Ranking nanobody variants against an ImmA/IrrE family metallo-endopeptidase

The target was an ImmA/IrrE family metallo-endopeptidase from Lachnospiraceae.

Target sequence: MMALESSNLEIIKDTVLKLVEKYNTRNPFEIADYLDMIIQKNDLGKYSGYYIEYEGVPCICINSRITDKKYIDIVLAHEVGHGILHKGSECMFFGGTLFNLAKPEKEANIFAAELLISDKIIIENPGLNKEQLASLTGYKEKLFDFKEW

Starting nanobody: EVQLVESGGRLVRTGGSLRLSCAASGFTFSSYGMGWFRQAPGKEREVVAAISSNDTIDFHADFVKGRFTISRDNAKNTVYLQMNSLKPEDTAVYYCAAYEGENLRLRPEAYDYWGQGTQVTVSS

Co-folded model of the target and the binder:
């Protein structure tokens, strides 16, 4: 498990670090703006969001029912991850995590965790567990499950 | 003739609140996204908050930490910045800006029109 996944995790982490260096930000709204991605909000029922490329235009939709700003950042970072890691995929609507529990959704979650949680936060707080780090940062604890420790 | 006129900047004490207003004219307000930017002496202009033309998505910079809220009133052609829990480091000239389009834009370079700014000073 860890040997195969650590190779993939390192590629995703390197991709994120290059973006952060290039644009000098970890904020997913700023990243999306630099990449000329369209961000929209619509009622998506139980789904958190989706990414599509329509006629060459990268588009992200965030469920308008989501009001927690930190959770919106997670959803947006996840969809930006799809636009970067899964570039060249056919245009399709991803109907939430229940239908896309495969590798691409896990990779997008890893991308989001690496983007939103810098290694510096972990290194500077060596005695803190995931719950304490979540409290410190304001992100959902589950996001930390996708961060490499 | 496009005009953006900021108002509401003044001296306030640390912990205080302030509401900035920006009255817009000369364009179809509902077709424009709006932003608040700030510039402290010796620093570059930075985005504080932005709101899309159809009011469906907004952005607040990380340094805001839930203290500021952007809003718009399309009936009054006005965008607001509610500023709470003010700190001395919030001292800056605050600018209202507008860009045409439905996308959310955060970079100053994407904004077509700019107000003259309103000074906010937060004392200890």
């Amino acid at each position: 498990m860890m040997a195969l996944e650590s190779s993939n995790l390192e590629i995703i982490k390197d991709t994120v670090l290059k973006l952060v260096e290039k644009y000098n930000t970890r904020n997913p709204f700023e990243i999306a703006d630099y990449l000329d991605m369209i961000i929209q909000k619509n009622d998506l029922g139980k789904y958190s969001g989706y990414y599509i490329e329509y006629e060459g235009v990268p588009c992200i939709c965030i469920n308008s029912r989501i009001t927690d700003k930190k959770y919106i950042d997670i959803v947006l970072a996840h969809e930006v991850g799809h636009g970067i890691l899964h570039k060249g995929s056919e245009c399709m609507f991803f109907g939430g995590t229940l239908f896309n529990l495969a590798k691409p959704e896990k990779e997008a979650n890893i991308f989001a965790a690496e983007l939103l949680i810098s290694d510096k936060i972990i290194i500077e707080n060596p005695g803190l567990n995931k719950e304490q780090l979540a409290s410190l940062t304001g992100y959902k604890e589950k996001l930390f499950d996708f961060k490499e420790w | 003739e496009v005009q953006l006129v900021e108002s509401g900047g003044r001296l306030v004490r640390t912990g205080g609140s302030l509401r900035l207003s920006c009255a817009a004219s000369g364009f179809t307000f509902s077709s424009y996204g709006m932003g608040w930017f700030r510039q402290a002496p010796g620093k570059e202009r930075e985005v504080v908050a932005a709101i899309s033309s159809n009011d469906t998505i907004d952005f607040h910079a990380d340094f805001v930490k839930g203290r500021f809220t952007i809003s718009r009133d399309n009936a009054k052609n006005t965008v607001y910045l509610q500023m709470n829990s003010l700190k001395p480091e919030d001292t800056a000239v605050y600018y209202c800006a507008a860009y045409e389009g439905e996308n959310l834009r955060l970079r100053p370079e994407a904004y077509d029109y700019w107000g003259q700014g309103t000074q906010v000073t937060v004392s200890s």

All structures and binding effects described here were computed, not measured.

The first candidate made two mutations in the nanobody's CDR3, Y to H at position 99 and E to N at position 100 (numbering each chain sequentially). Neither original residue had a stable contact with the target. The pair ranked higher than the starting design and became the current lead. H99 and N100 made no lasting contacts either, and binder F59 stopped resting against target N27, so the contacts did not explain the gain. Neither mutation could be credited alone.

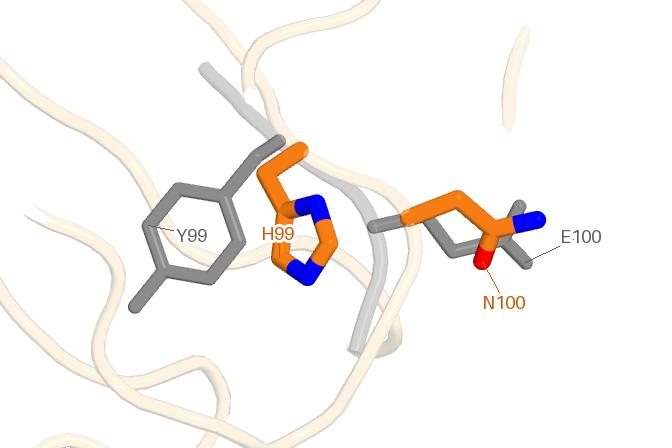
Y to H at position 99 and E to N at position 100, with old side chains gray and new ones orange; target residues, blue in close-ups, are too distant to appear here. Only one of the repeated predictions is pictured each time, with dashes for its possible hydrogen bonds; the description keeps to bonds found in a majority of the models.

The second candidate changed L to F at position 104 and L to Q at position 106, both in CDR3. Both leucines lay against target F29, and L106 also touched target E30 and D33, with a backbone hydrogen bond to D33. This variant ranked far lower than the current lead. It could not be placed reliably on the target. A bulkier ring and a polar amide may have spoiled the hydrophobic fit around F29, though their effects could not be separated.

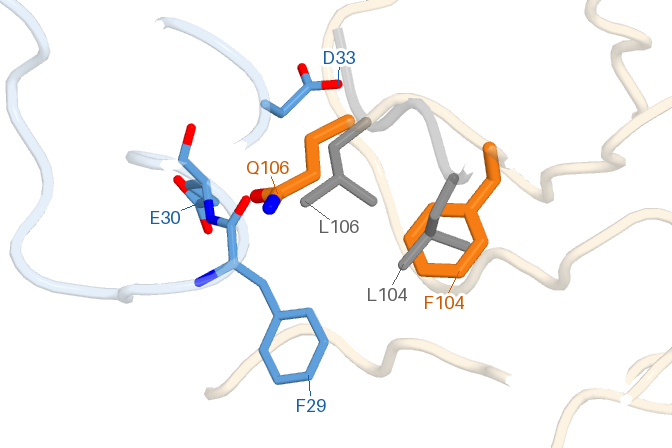
L to F at position 104 and L to Q at position 106, overlaid on the earlier design's pose beside target F29, E30 and D33.

Next came L to Y at position 106 with R to N at position 107. L106 sat against target F29, E30 and D33. Its CDR3 neighbour R107 leaned on target D33 and Y34, formed salt bridges with D33 and D36, and was tied to D33 by hydrogen bonds involving the backbone. The combination was predicted to be strongly deleterious and was dropped. No dependable binding geometry emerged. Asparagine lacks the charge and reach of arginine, and tyrosine may have crowded the leucine's space, so either could have contributed.

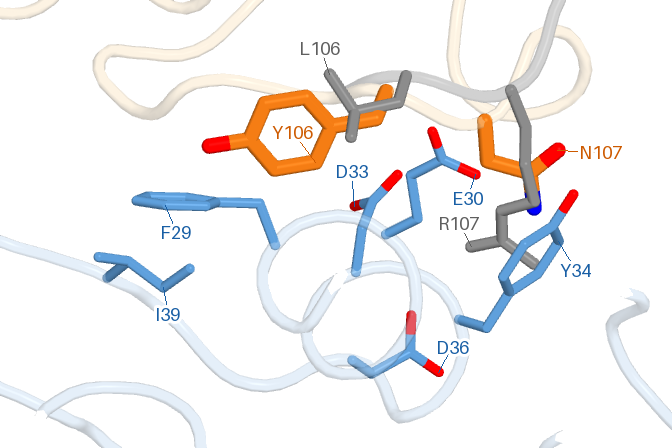
L to Y at position 106 and R to N at position 107, with target F29, E30, D33, Y34, D36 and I39.

Another candidate paired I to L at position 57, in CDR2, with R to H at position 107. I57 touched I39 and K41 on a target strand, while R107 engaged target D33, Y34 and D36. The modelled interaction got weaker, leaving the current lead in place. L57 kept the strand contacts and also reached target F29. H107 retained a backbone hydrogen bond to D33 and contact with Y34, but the salt bridges disappeared. Losing them to a shorter, mostly uncharged side chain seemed the likelier cause, although neither mutation was tested alone.

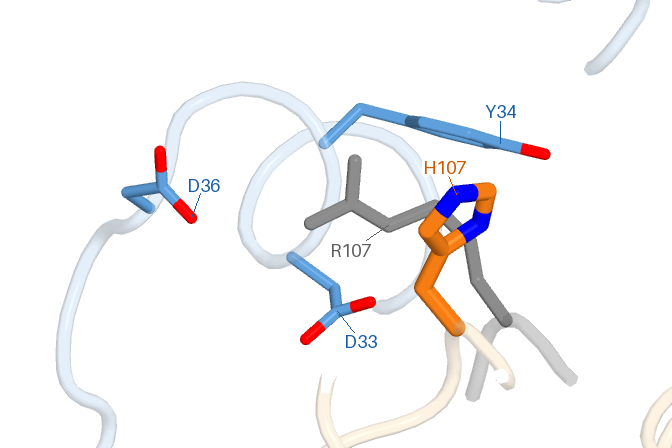
R to H at position 107, with target D33, Y34 and D36.

The fifth candidate carried G to S at position 101, a CDR3 site with no persistent target contact. It was superior by the score and became the current lead, keeping H99 and N100. The serine did not engage the target either. Replacing glycine may have limited the loop's flexibility, but the contacts offered no explanation.

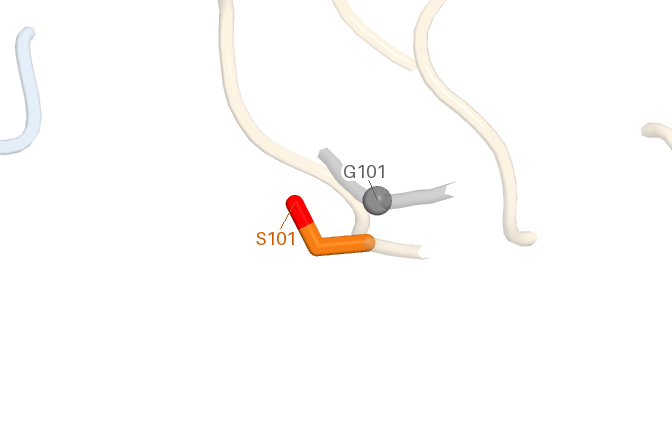
G to S at position 101, with no target residue near enough to draw.

L to V at position 106 was then tried alone, at the site that met F29, E30 and D33 on the target helix. The candidate was predicted to bind much more weakly and was not kept. Valine still touched E30 and D33 and preserved the backbone hydrogen bond, but it no longer reached F29. Elsewhere, binder R107 lost its hydrogen bond to the backbone of target D33, while binder F59 and R105 gained packing against target N27 and D33, respectively. Hydrophobicity alone was apparently insufficient here, and the position probably needed leucine's length and shape to meet the F29 ring.

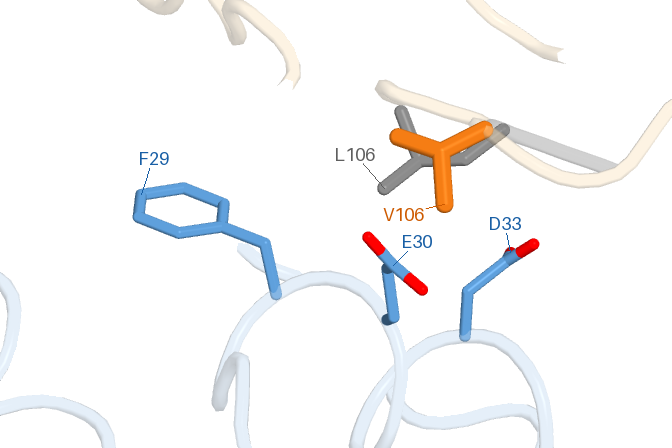
L to V at position 106, with target F29, E30 and D33.

The seventh candidate changed F to W at position 59 in CDR2, where the phenylalanine rested against target F29. It ranked far below the current lead. The model gave no trustworthy placement from which to read new contacts. One plausible reason was that the larger indole did not fit among the side chains gathered around F29.

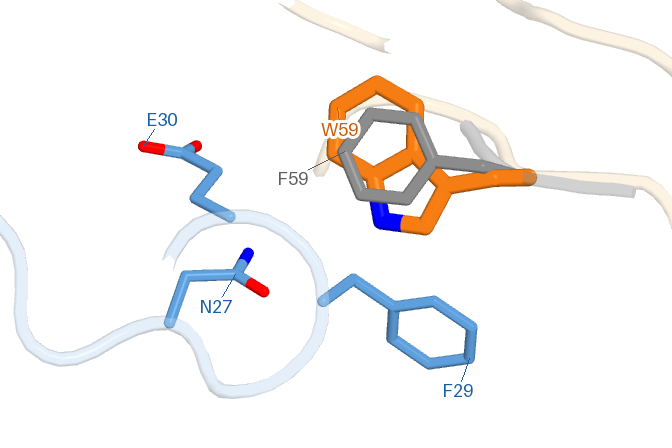
F to W at position 59, with target N27, F29 and E30.

In CDR3, L to F at position 104 was combined with R to D at position 105. L104 contacted target F29, and R105 formed salt bridges with target D33 and D36. By the score, this candidate was far inferior to the current lead, and its position on the target was uncertain. Aspartate would have put a negative charge beside acidic residues, making repulsion a reasonable suspect. F104 had also appeared in the second candidate, but its own effect was isolated in neither.

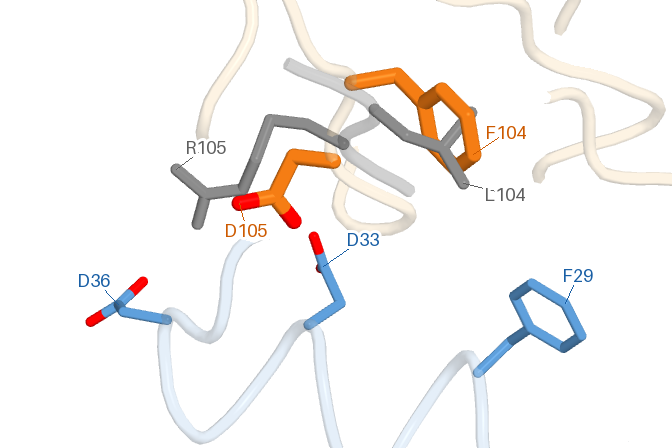
L to F at position 104 and R to D at position 105, superimposed on the earlier design's pose with target F29, D33 and D36.

The ninth candidate made the mutation F to Y at position 59, adding a hydroxyl to the ring that touched target F29. It was predicted to be deleterious and was set aside. Y59 kept the F29 contact and gained a hydrogen bond to target N27, so the contacts alone did not account for the decline. Perhaps the new bond failed to repay the cost of taking the hydroxyl out of water. The penalty was smaller than with tryptophan, consistent with a site that had little spare room.

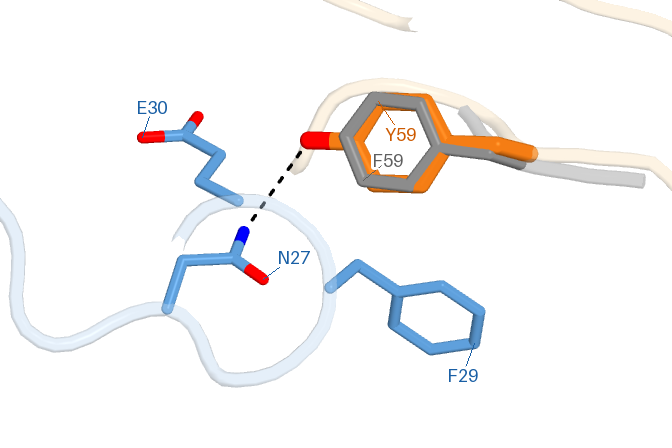
F to Y at position 59, with target N27, F29 and E30.

Next door in CDR2, a candidate changed D to S at position 58. This aspartate had formed a salt bridge with target K69 in the starting model, but in the current lead it only grazed target F29. The modelled interaction became much weaker, so D58 stayed. Serine brushed F29 just as lightly, leaving the large drop unexplained by direct contacts. A lost long-range attraction or a shift in CDR2 shape was possible.

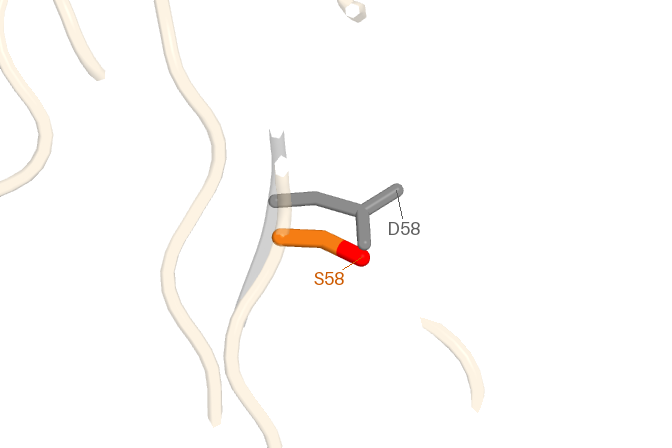
D to S at position 58, with no target residue within drawing range.

The eleventh candidate tested R to T at position 105, replacing the arginine that paired with target D33 and D36. It ranked far lower than the current lead and yielded no reliable complex. Because this was a single mutation to a neutral residue, it suggested that losing the long, positive side chain was costly even without added repulsion.

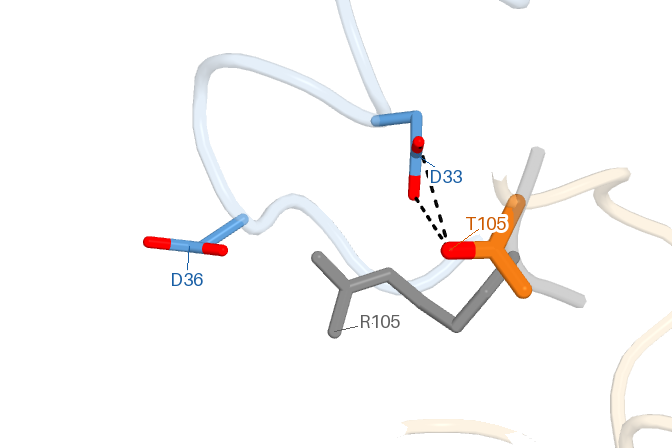
R to T at position 105, with target D33 and D36.

R to E at position 105 followed, exchanging the same partner of target D33 and D36 for a flexible acidic residue. Much weaker binding was predicted, and the current lead was unchanged. The bound arrangement could not be resolved with confidence. Glutamate presumably both removed the salt bridges and repelled the target's aspartates.

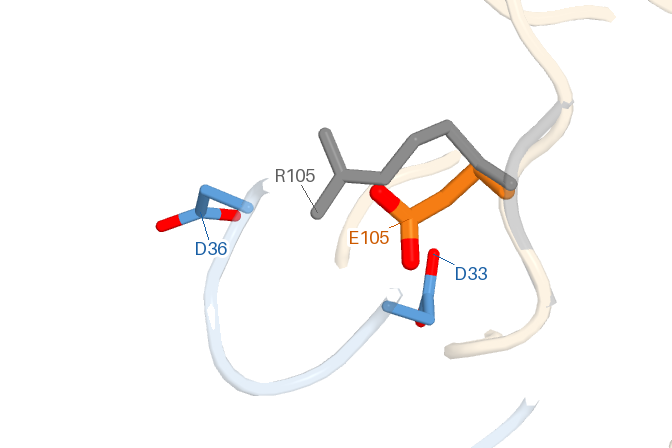
R to E at position 105, placed on the earlier design's pose beside target D33 and D36.

The next candidate joined F to M at position 59 with R to T at position 105. The original residues contacted target F29 and the D33 and D36 pair, respectively. This combination was far inferior by the score and was discarded. It too lacked a credible docked structure. T105 had caused a large drop by itself, so little could be learned about methionine at position 59.

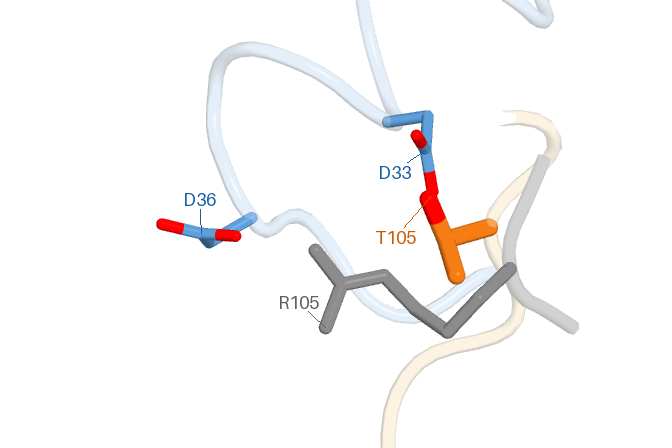
R to T at position 105, overlaid on the earlier design's pose with target D33 and D36.

With R to Y at position 105, a large aromatic residue took the place of the arginine bridging target D33 and D36. The mutation was predicted to be highly deleterious and was not carried forward. No convincing binding mode was found. Bulk and a hydrogen-bonding hydroxyl apparently could not stand in for arginine, and the missing positive charge was common to every replacement tried here.

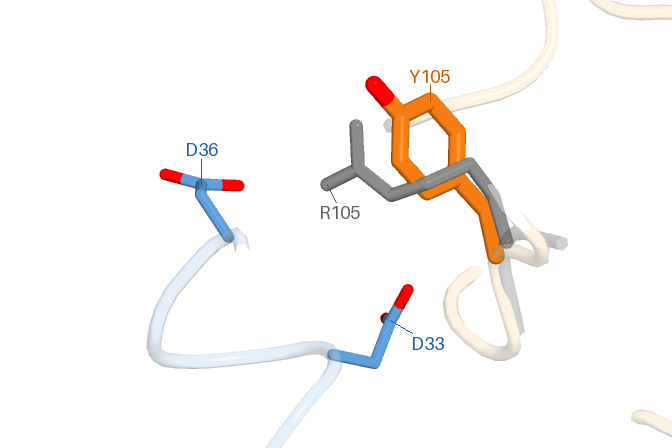
R to Y at position 105, superimposed on the earlier design's pose with target D33 and D36.

The fifteenth candidate changed A to I at position 110, a CDR3 residue with no consistent target contact. It was predicted to be beneficial and became the current lead. Isoleucine made no stable contact with the target either, so the interface gave no direct reason. It may have supported the loop by packing within the nanobody.

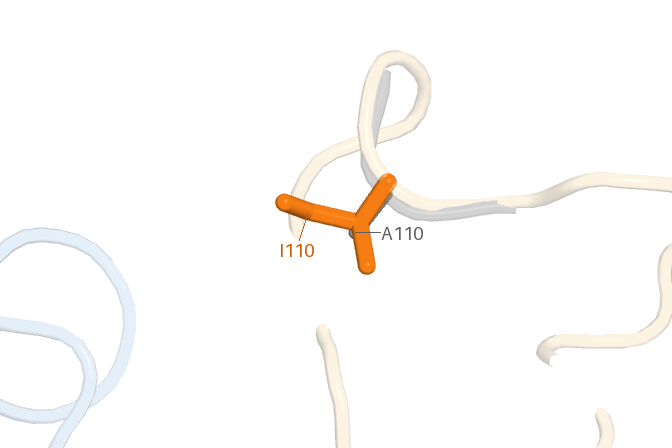
A to I at position 110, with no target residue close enough to show.

That candidate was the best overall, carrying H99, N100, S101 and I110. It ranked far higher than the starting design, and its interface was predicted with confidence.

Final nanobody: EVQLVESGGRLVRTGGSLRLSCAASGFTFSSYGMGWFRQAPGKEREVVAAISSNDTIDFHADFVKGRFTISRDNAKNTVYLQMNSLKPEDTAVYYCAAHNSENLRLRPEIYDYWGQGTQVTVSS

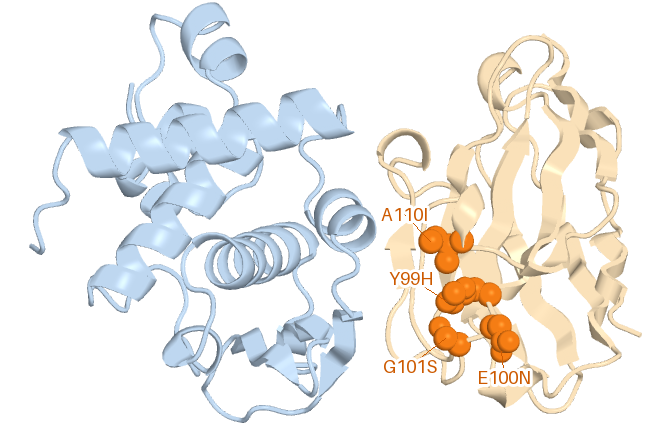
The whole final complex, with the target pale blue, the nanobody pale orange and side chains that differ from the start as orange spheres.

For this target, the predictions favored a binder that met the acidic D33 and D36 with positive charge and surrounded F29 with well-fitting hydrophobic side chains. Arginines at binder positions 105 and 107 supplied the charge, with the clearest evidence at 105, since 107 was only changed alongside other positions. Around target F29, leucine was preferred to valine at binder position 106, and phenylalanine to tyrosine or tryptophan at 59. Binder L104 and I57 completed that cluster in the final model. Binder I57 also met target I39 and K41, while the untested N103 and D62 contacted target I38 and N27, respectively, with D62 lying near the like charge of target E30.

The predictions disfavored removing or reversing the arginine charges, shortening binder L106, enlarging F59, or replacing D58 with serine despite its slight contact. The gains came from CDR3 positions without stable target contacts, so the favored approach was to preserve the charged and hydrophobic core of the interface and vary the loop residues around it.